# An antibody Fv against a tryptophan-bearing face of a BON domain protein

The most distinctive residue of this site was a tryptophan, one of a pair in a helical stretch of the target, a BON domain-containing protein from a Chloroflexota bacterium. The binder was an antibody Fv, with heavy and light chains each numbered sequentially. All structures and changes in binding came from computation, and none was measured.

Target: MQNNKRRTSDTLKPATYQIKLQGKLDESWSSWFDEMTVTAEIDADGRPITTLTGRVTDQPALHGLLSRIRDLGLLLLSVQRIN

Starting design: VH: EVQLVESGGGLVQPDGSLRLSCAVSGYSITEYNFWNWIRQTPGKGLEWVASVEYDGNTNYNPSVKGRITISRDGSKNTFYLQMNSLRAEDTAVYYCAKRLTLLVENDSSVWGQGTLVTVSS VL: DIQLTQSPSSLSASVGDRVTITCRASKSTGSGRNQIVNWYQQKPGRAPKLLIYAVSHLASGVPSRFSGSGSGTDFTLTISSLQPEDFATYYCQQLHNSLRTFGQGTKVEIK

Predicted structure:
Amino acid sequence: MQNNKRRTSDTLKPATYQIKLQGKLDESWSSWFDEMTVTAEIDADGRPITTLTGRVTDQPALHGLLSRIRDLGLLLLSVQRIN
Amino acid sequence: EVQLVESGGGLVQPDGSLRLSCAVSGYSITEYNFWNWIRQTPGKGLEWVASVEYDGNTNYNPSVKGRITISRDGSKNTFYLQMNSLRAEDTAVYYCAKRLTLLVENDSSVWGQGTLVTVSS
Amino acid sequence: DIQLTQSPSSLSASVGDRVTITCRASKSTGSGRNQIVNWYQQKPGRAPKLLIYAVSHLASGVPSRFSGSGSGTDFTLTISSLQPEDFATYYCQQLHNSLRTFGQGTKVEIK
Repeated sequence: MQNNKRRTSDTLKPATYQIKLQGKLDESWSSWFDEMTVTAEIDADGRPITTLTGRVTDQPALHGLLSRIRDLGLLLLSVQRIN
Repeated sequence: EVQLVESGGGLVQPDGSLRLSCAVSGYSITEYNFWNWIRQTPGKGLEWVASVEYDGNTNYNPSVKGRITISRDGSKNTFYLQMNSLRAEDTAVYYCAKRLTLLVENDSSVWGQGTLVTVSS
Repeated sequence: DIQLTQSPSSLSASVGDRVTITCRASKSTGSGRNQIVNWYQQKPGRAPKLLIYAVSHLASGVPSRFSGSGSGTDFTLTISSLQPEDFATYYCQQLHNSLRTFGQGTKVEIK
């Protein structure tokens, strides 16, 4: 079976990501972000930074999450795959 | 305090052109954010028209199909809406706005007071 | 294209009443979670003011009598106890794939 080429391997390889955003979100946002862990800190310049950490099922899910972050108007600072 | 002030509205003939300006104070339009034009027809309805991002990326309501262009000038801290081939249905109050959703803690949605565009006929 | 239909188009209510306004999207933009649906309040002659963002989150400075809920295609703004300053027109708005769509508005009038 050959279909769309958002390939089967993308759907079979979940990974843990750490995503940093400028701004302060408290942990009540965890459910909006599909139960990712929400932590906050202050950077060297005194700006609030939010880190989202959690498992993302596949590449389409990652791109969907990043699209929603952009549409919500949050400044994306980094995306890091941990494993 | 961030303020947005629209200008350039007025009476225009069908098929005419008009450029609206949104002067921004208290925030640089080249820093991260979203800059929007929204219009409201007399007596009702809000309609998003276009947006430009800090890096120059633009998005348009499909309903304006190439008749409308959003742009910016960082040196004047101003963004613009160029409207061409104007029609009666383009008659509206036009608002400019910083961001349409929320928000990191110290960044909020700010709107101007609106400028009226009337397309006669 | 996503269209938003608000219900009702207008209503009359008294101070202290609980008011519920619904917003229905013509199609769902995902799994029904993490959607960007906002609510605005507009008084005559004024620019709209953001009340609720991302379905249920209160904008800064907005009284807690305002709340939002919903998922999928159905979203609700609730005012738990209407105050005199709440007589206005309310708009829902959805953001998806960089496109912004407003509902047609709901006018809340004093009875």

At the start, the light chain covered target W29 and W32 and reached D71, near the end of another helix. The heavy chain met L72 and the following loop, G73, L74 and L75. Each mutant was built on and compared with the best design so far, called the reference. Binder residues below are marked heavy or light, and unmarked residues belong to the target.

## The helix end and the tryptophans

The first mutant combined heavy F34L/R99H with light Y53K. Heavy F34, in CDR-H1, and heavy R99, in CDR-H3, had both rested on G73, the arginine also hydrogen bonding to its backbone, while light Y53, a framework residue, lay against W29. The predicted interface was worse than that of the reference. No reliable pose emerged. Histidine may have been too short to reach the backbone, and two aromatic contacts were given up as well.

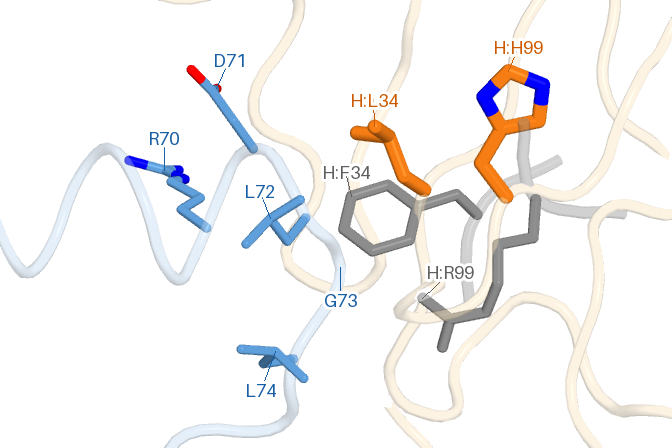
Heavy R99H and F34L near target R70 to L74, with old side chains gray, new ones orange and target residues blue. The close-ups each come from a single predicted structure, whose polar contacts are dashed; the text follows the consensus of the predictions, so the two can differ.

Light N34M/I36F/N97R changed two loops. In CDR-L1, light N34 had touched W32 and R68, and light I36 had met W32, D71 and L72; in CDR-L3, the backbone of light N97 bonded to D71. Think of this mutant as a large downgrade to predicted binding. Its placement was uncertain, but all three side chains grew, so crowding was a plausible cause.

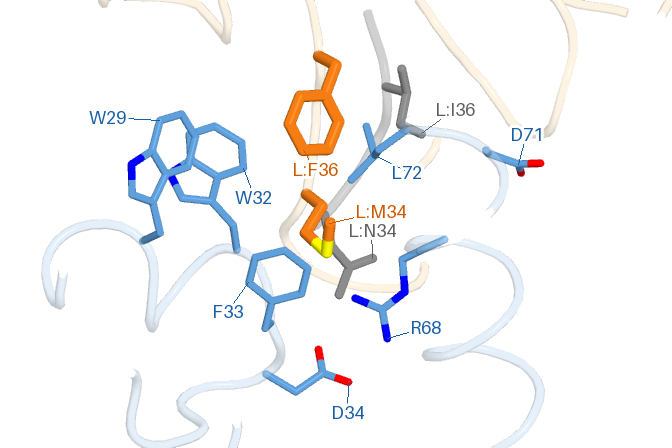
Light N34M and I36F with target W29, W32, R68, D71 and L72.

Heavy F34D with light L95R/N97L replaced the ring on G73 and two CDR-L3 residues at D71, where light L95 had packed and light N97 had bonded. Honestly, the mutant looked like a long step backward in the prediction. It had no dependable pose. Arginine near an aspartate can seem attractive, but it needs room and the right angle, and heavy D34 may have been costly to bury.

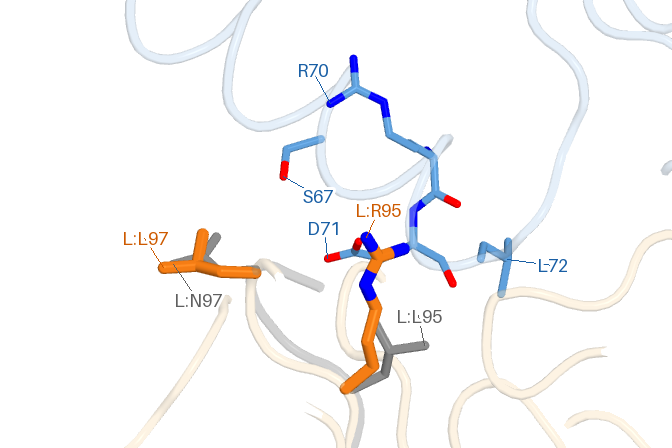
Light L95R and N97L, laid onto the earlier pose, with target S67, R70, D71 and L72.

Next came heavy F34L/L102E with light H96R. Besides the ring on G73, these edits replaced two marginal contacts: heavy L102 had grazed L72 and G73, and light H96 had grazed D71. Predicted binding was worse than that of the reference. The complex was not resolved with confidence, though glutamate seemed a poor partner for a leucine and a glycine.

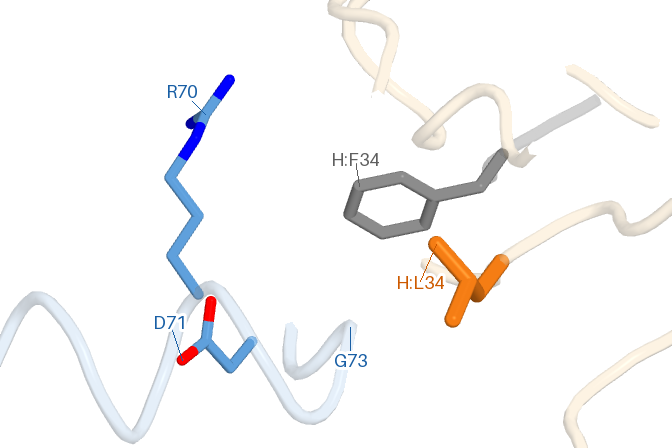
Heavy F34L with target R70, D71 and G73.

Light Y53R/S98F altered the tyrosine on W29 and a CDR-L3 serine whose backbone bonded to D71. Given these edits, computed binding dropped steeply. No trustworthy pose was found. As with the earlier lysine, a flexible cation may have covered W29 less well than a ring, or phenylalanine may have crowded the polar surface around D71.

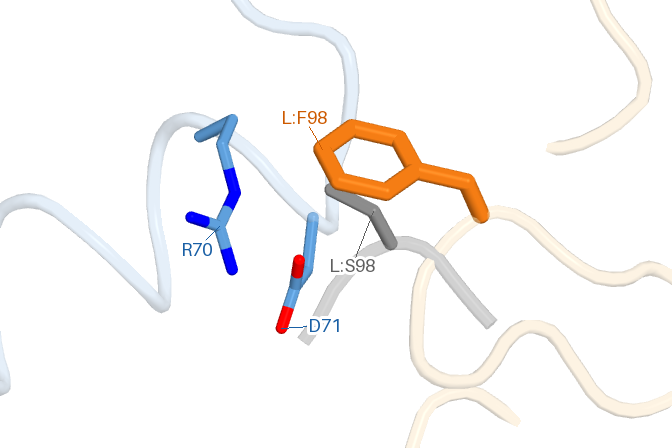
Light S98F beside target R70 and D71.

## Heavy CDR-H1 and the leucine loop

Heavy Y32R was paired with light N34Y. Heavy Y32, in CDR-H1, had lain on L74 and L75 and hydrogen bonded to the L74 backbone, while light N34 sat against W32 and R68. The modelled interface ranked below the reference. With no firm pose, the cause stayed open: a charge facing the leucines, extra bulk beside W32, or both.

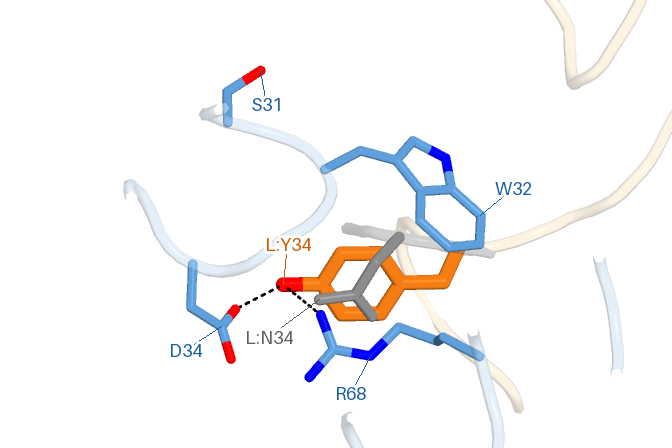
Light N34Y with target S31, W32, D34 and R68.

Heavy Y32E/F34T replaced both CDR-H1 rings that had covered G73 to L75. This was a downgrade to expected binding. Heavy E32 touched and hydrogen bonded to Q22 instead, heavy T34 only brushed L72 and G73, and heavy R99 stopped packing on G73. Heavy N57 gained contact with R70, and heavy E105 formed a salt bridge with K24. These additions apparently did not repay the lost cover over the loop.

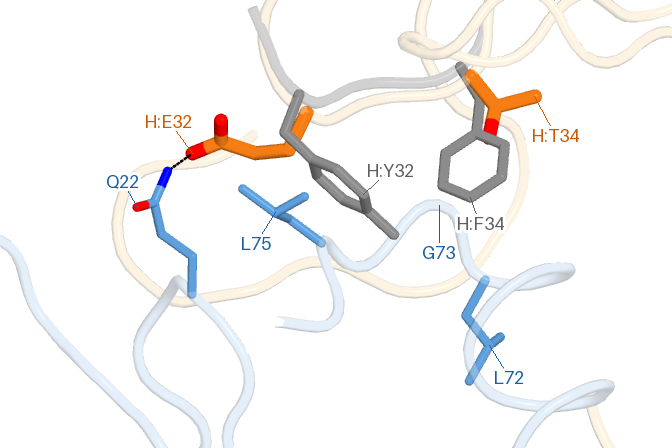
Heavy Y32E and F34T with target Q22, L72, G73 and L75, the old binder laid onto the new pose.

Heavy Y32W with light S98N changed the ring on L74 and L75 and the serine at D71. In the prediction, the mutant looked like a step backward. Its binding mode was unclear. Tryptophan kept the aromatic character but may have been too broad, and the asparagine could also have contributed.

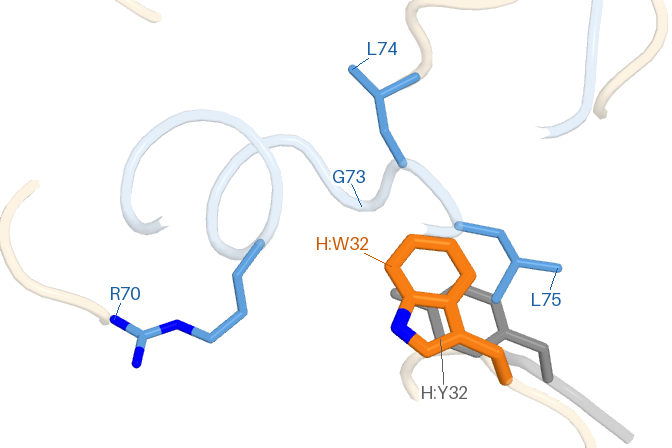
Heavy Y32W with target R70, G73, L74 and L75.

Heavy F34L/L102F moved an aromatic ring from one loop to another; the old residues had packed on G73 and skimmed L72 and G73, respectively. Binding was predicted to be worse than that of the reference. No convincing pose resulted. Heavy F34L had now appeared in three weaker mutants, suggesting that a flat ring suited the exposed backbone of glycine, although that edit was never made alone.

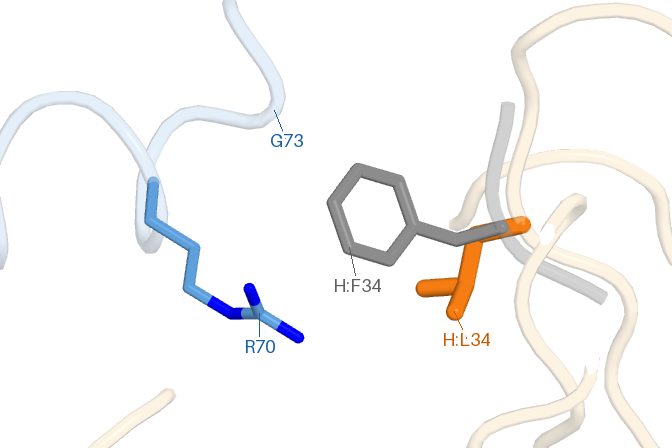
Heavy F34L beside target R70 and G73.

Heavy Y32F/L103S came with light V55I. Heavy Y32 had bonded to L74 and covered both loop leucines, heavy L103 in CDR-H3 had grazed L72 and L74, and light V55 in CDR-L2 had no stable contact. Given these edits, predicted binding rose, and all three were carried forward in a new reference. Heavy F32 lost the hydrogen bond but spanned G73, L74 and L75. Neither heavy S103 nor light I55 held a contact, and heavy V104 left G23. The tyrosine hydroxyl thus seemed dispensable, though no edit could be credited individually.

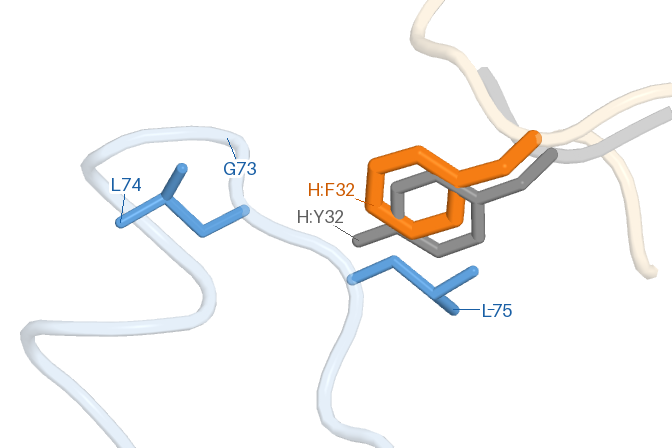
Heavy Y32F with target G73, L74 and L75.

## The light-chain loops and the CDR-H1 rings

Light I55V/S98G restored the valine and removed the serine side chain. In the new reference, light I55 had no lasting contact and light S98 only brushed R70. The predicted interface was about equal to that of the reference, which was kept. Neither new residue engaged the target, while light Y53 picked up L72. Both side chains probably mattered little in this pose.

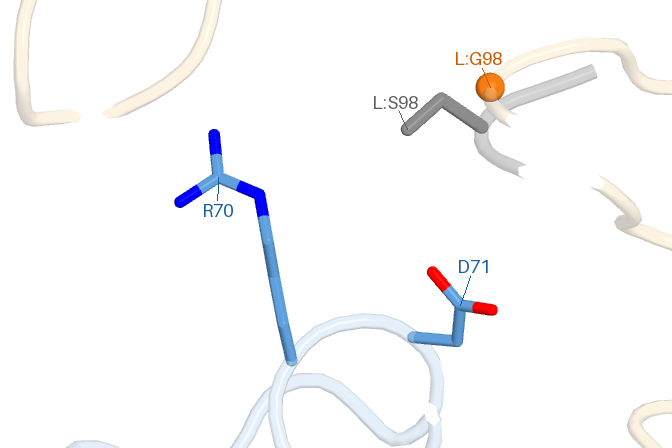
Light S98G near target R70 and D71.

Heavy F32W/F34S with light N34W changed the two rings over G73 to L75 and the asparagine against W32 and R68. Think of this mutant as a major downgrade to computed binding. It could not be placed reliably. Tryptophan at heavy 32 and added bulk at light 34 had each appeared in earlier losses, and serine probably left G73 poorly covered.

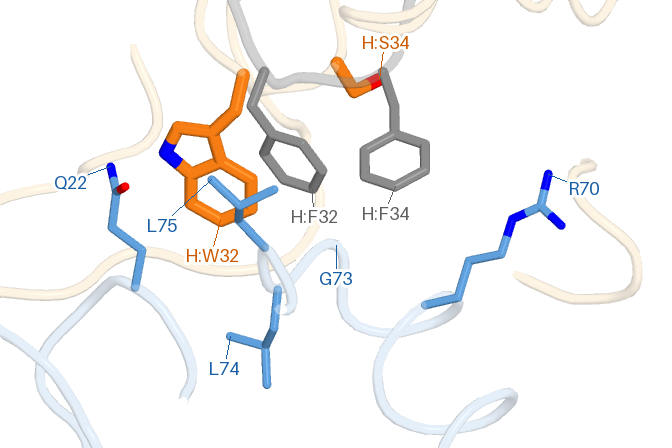
Heavy F32W and F34S with target Q22, R70, G73, L74 and L75.

Light R33N/N34M/A54Y edited the residues around the tryptophans. The backbone of light R33, in CDR-L1, had bonded to W32, light N34 had touched W32 and R68, and light A54, in CDR-L2, lay against W29 and W32. Honestly, the prediction looked like a big step backward. The pose was again uncertain. Alanine may have fitted because it let both tryptophans approach closely, leaving little space for tyrosine.

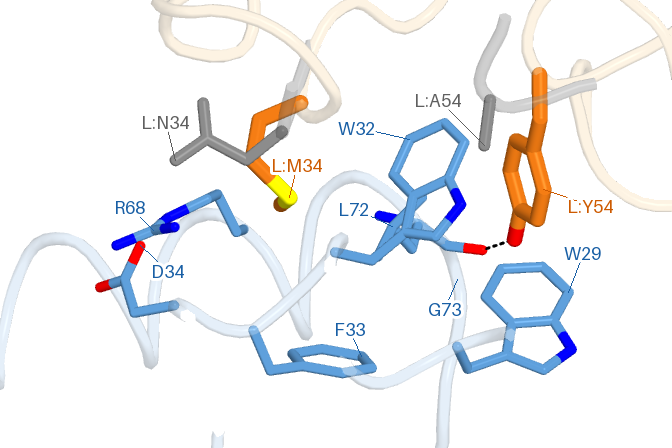
Light A54Y and N34M with target W29, W32, D34, R68 and L72.

Heavy F32R/F34Y with light R33S revisited the rings on G73 to L75 and the residue bonded to W32. Expected binding was far worse than that of the reference. Heavy R32 retained only L75, heavy Y34 bonded to the R70 backbone instead of packing on G73, and light S33 only skimmed S31 and W32. Heavy L102 also lost L72. Once more, a new hydrogen bond seemed poor compensation for lost packing.

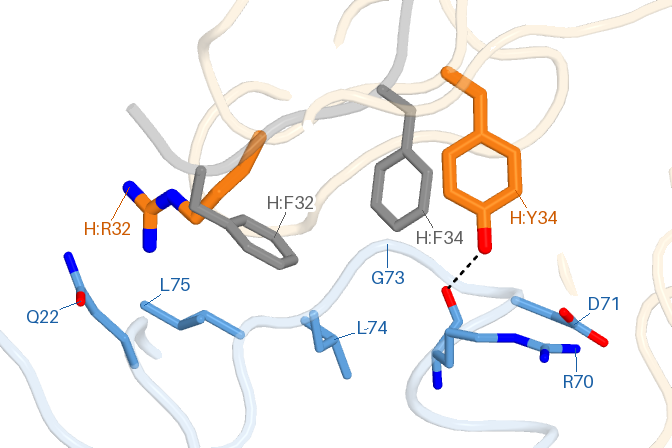
Heavy F32R and F34Y with target R70, D71, G73, L74 and L75.

## The charged pair R70 and D71

Heavy E53Y with light L95Y replaced a CDR-H2 glutamate that had formed a salt bridge with R70 and the leucine resting on D71. Given these edits, modelled binding dropped sharply. Heavy Y53 made no sustained contact, whereas light Y95 kept the packing on D71 and added a hydrogen bond. Leaving R70 without its acidic partner was a likely cost, although strain from the larger rings could not be excluded.

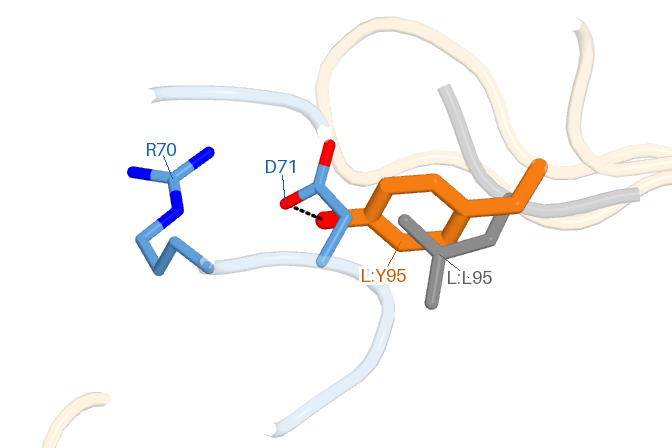
Light L95Y with target R70 and D71.

Heavy E53Q/N59D neutralized that same partner of R70 and put an acid at a CDR-H2 position that had been out of contact. The predicted interface was on par with the reference, which stayed in place. Heavy Q53 only grazed R70, but heavy D59 took over the salt bridge. Heavy L102 also reached W29, and light N34 bonded to D34. Together with the previous mutant, this suggested that R70 favored a nearby acid but accepted it from either position.

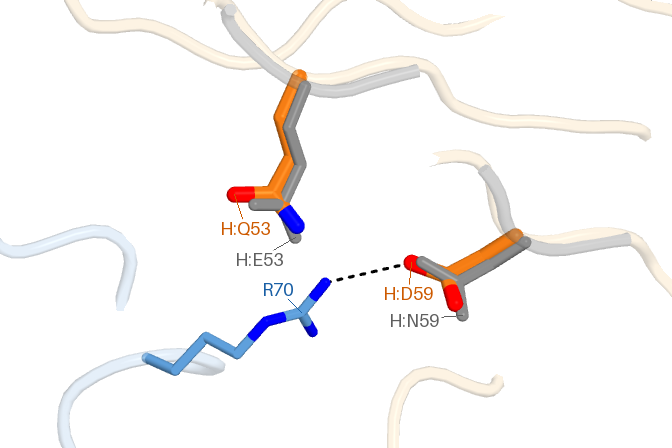
Heavy E53Q and N59D around target R70.

## Heavy CDR-H3 and light CDR-L1

Heavy T101R was combined with light Q35N. Heavy T101, in CDR-H3, had packed on L72, and the backbone of light Q35, in CDR-L1, had bonded to W32. Think of this mutant as a large upgrade to predicted binding; it became the reference, with both edits retained. The new residues did little directly, heavy R101 brushing G73 and light N35 brushing W32. Elsewhere, heavy Y54 gained L75, heavy L102 gained L25, and heavy R99 moved its hydrogen bond from the G73 backbone to that of D71. Light N34 stopped packing on R68, and light I36 on W32. The loops may have settled into a better fit, but the edited residues' own contacts did not explain the gain.

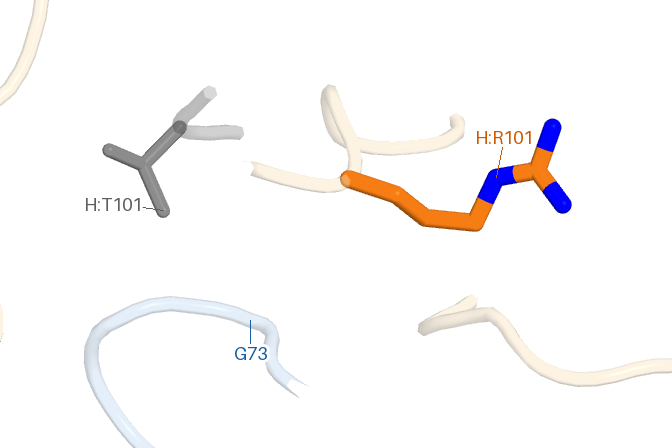
Heavy T101R near target G73, the old binder laid onto the new pose.

Heavy F32I with light I36L exchanged hydrophobic residues that had covered G73 to L75 and D71 and L72, respectively. In the prediction, the mutant looked like a large step backward. Heavy I32 held only L75, while light L36 kept its contacts and added W32. Heavy S103, which in the reference touched G23 and L25 and made a backbone-to-backbone hydrogen bond with K24, lost all three. Hydrophobicity alone was evidently insufficient, and a change in side-chain shape may have disturbed the seating of CDR-H3.

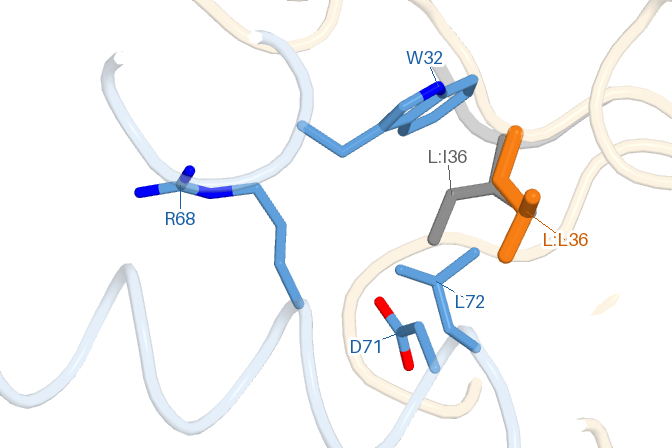
Light I36L with target W32, R68, D71 and L72.

## The assembled interface

The best design carried heavy Y32F/T101R/L103S and light Q35N/V55I. It was predicted to bind far better than the start, with a confidently modelled interface.

Final design: VH: EVQLVESGGGLVQPDGSLRLSCAVSGYSITEFNFWNWIRQTPGKGLEWVASVEYDGNTNYNPSVKGRITISRDGSKNTFYLQMNSLRAEDTAVYYCAKRLRLSVENDSSVWGQGTLVTVSS VL: DIQLTQSPSSLSASVGDRVTITCRASKSTGSGRNNIVNWYQQKPGRAPKLLIYAISHLASGVPSRFSGSGSGTDFTLTISSLQPEDFATYYCQQLHNSLRTFGQGTKVEIK

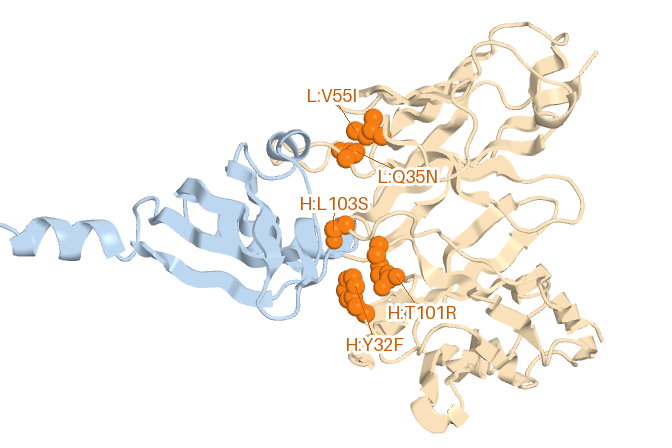
The whole final complex, with the target pale blue, the binder pale orange and side chains that differ from the start as orange spheres.

Because every mutant combined edits, the preferences at single positions remained inferences. Over G73 to L75, the predictions favored flat, nonpolar rings: phenylalanine at heavy 32 and 34, with heavy Y54 also on L75. In CDR-H3 they favored leucine at heavy 102 against L25, W29, L72 and L74, a small serine at heavy 103 along Q22 to L25, and arginine at heavy 99 bonding to the backbone of D71 and L72.

At W29 and W32, they favored a close fit from light Y53, A54, I55, H57 and N34, with light R33 forming a salt bridge to D34 despite lying near the like charge of R68. Around D71, they favored aliphatic packing from light I36 and L95 and backbone hydrogen bonds from light N97 and S98. An acid for R70 looked useful in the intermediate design, although that salt bridge was not among the final contacts.

The predictions argued against charged, branched or oversized replacements for the CDR-H1 rings, cations at light 53, extra bulk at light 34 or 54, and trading broad packing for an isolated hydrogen bond.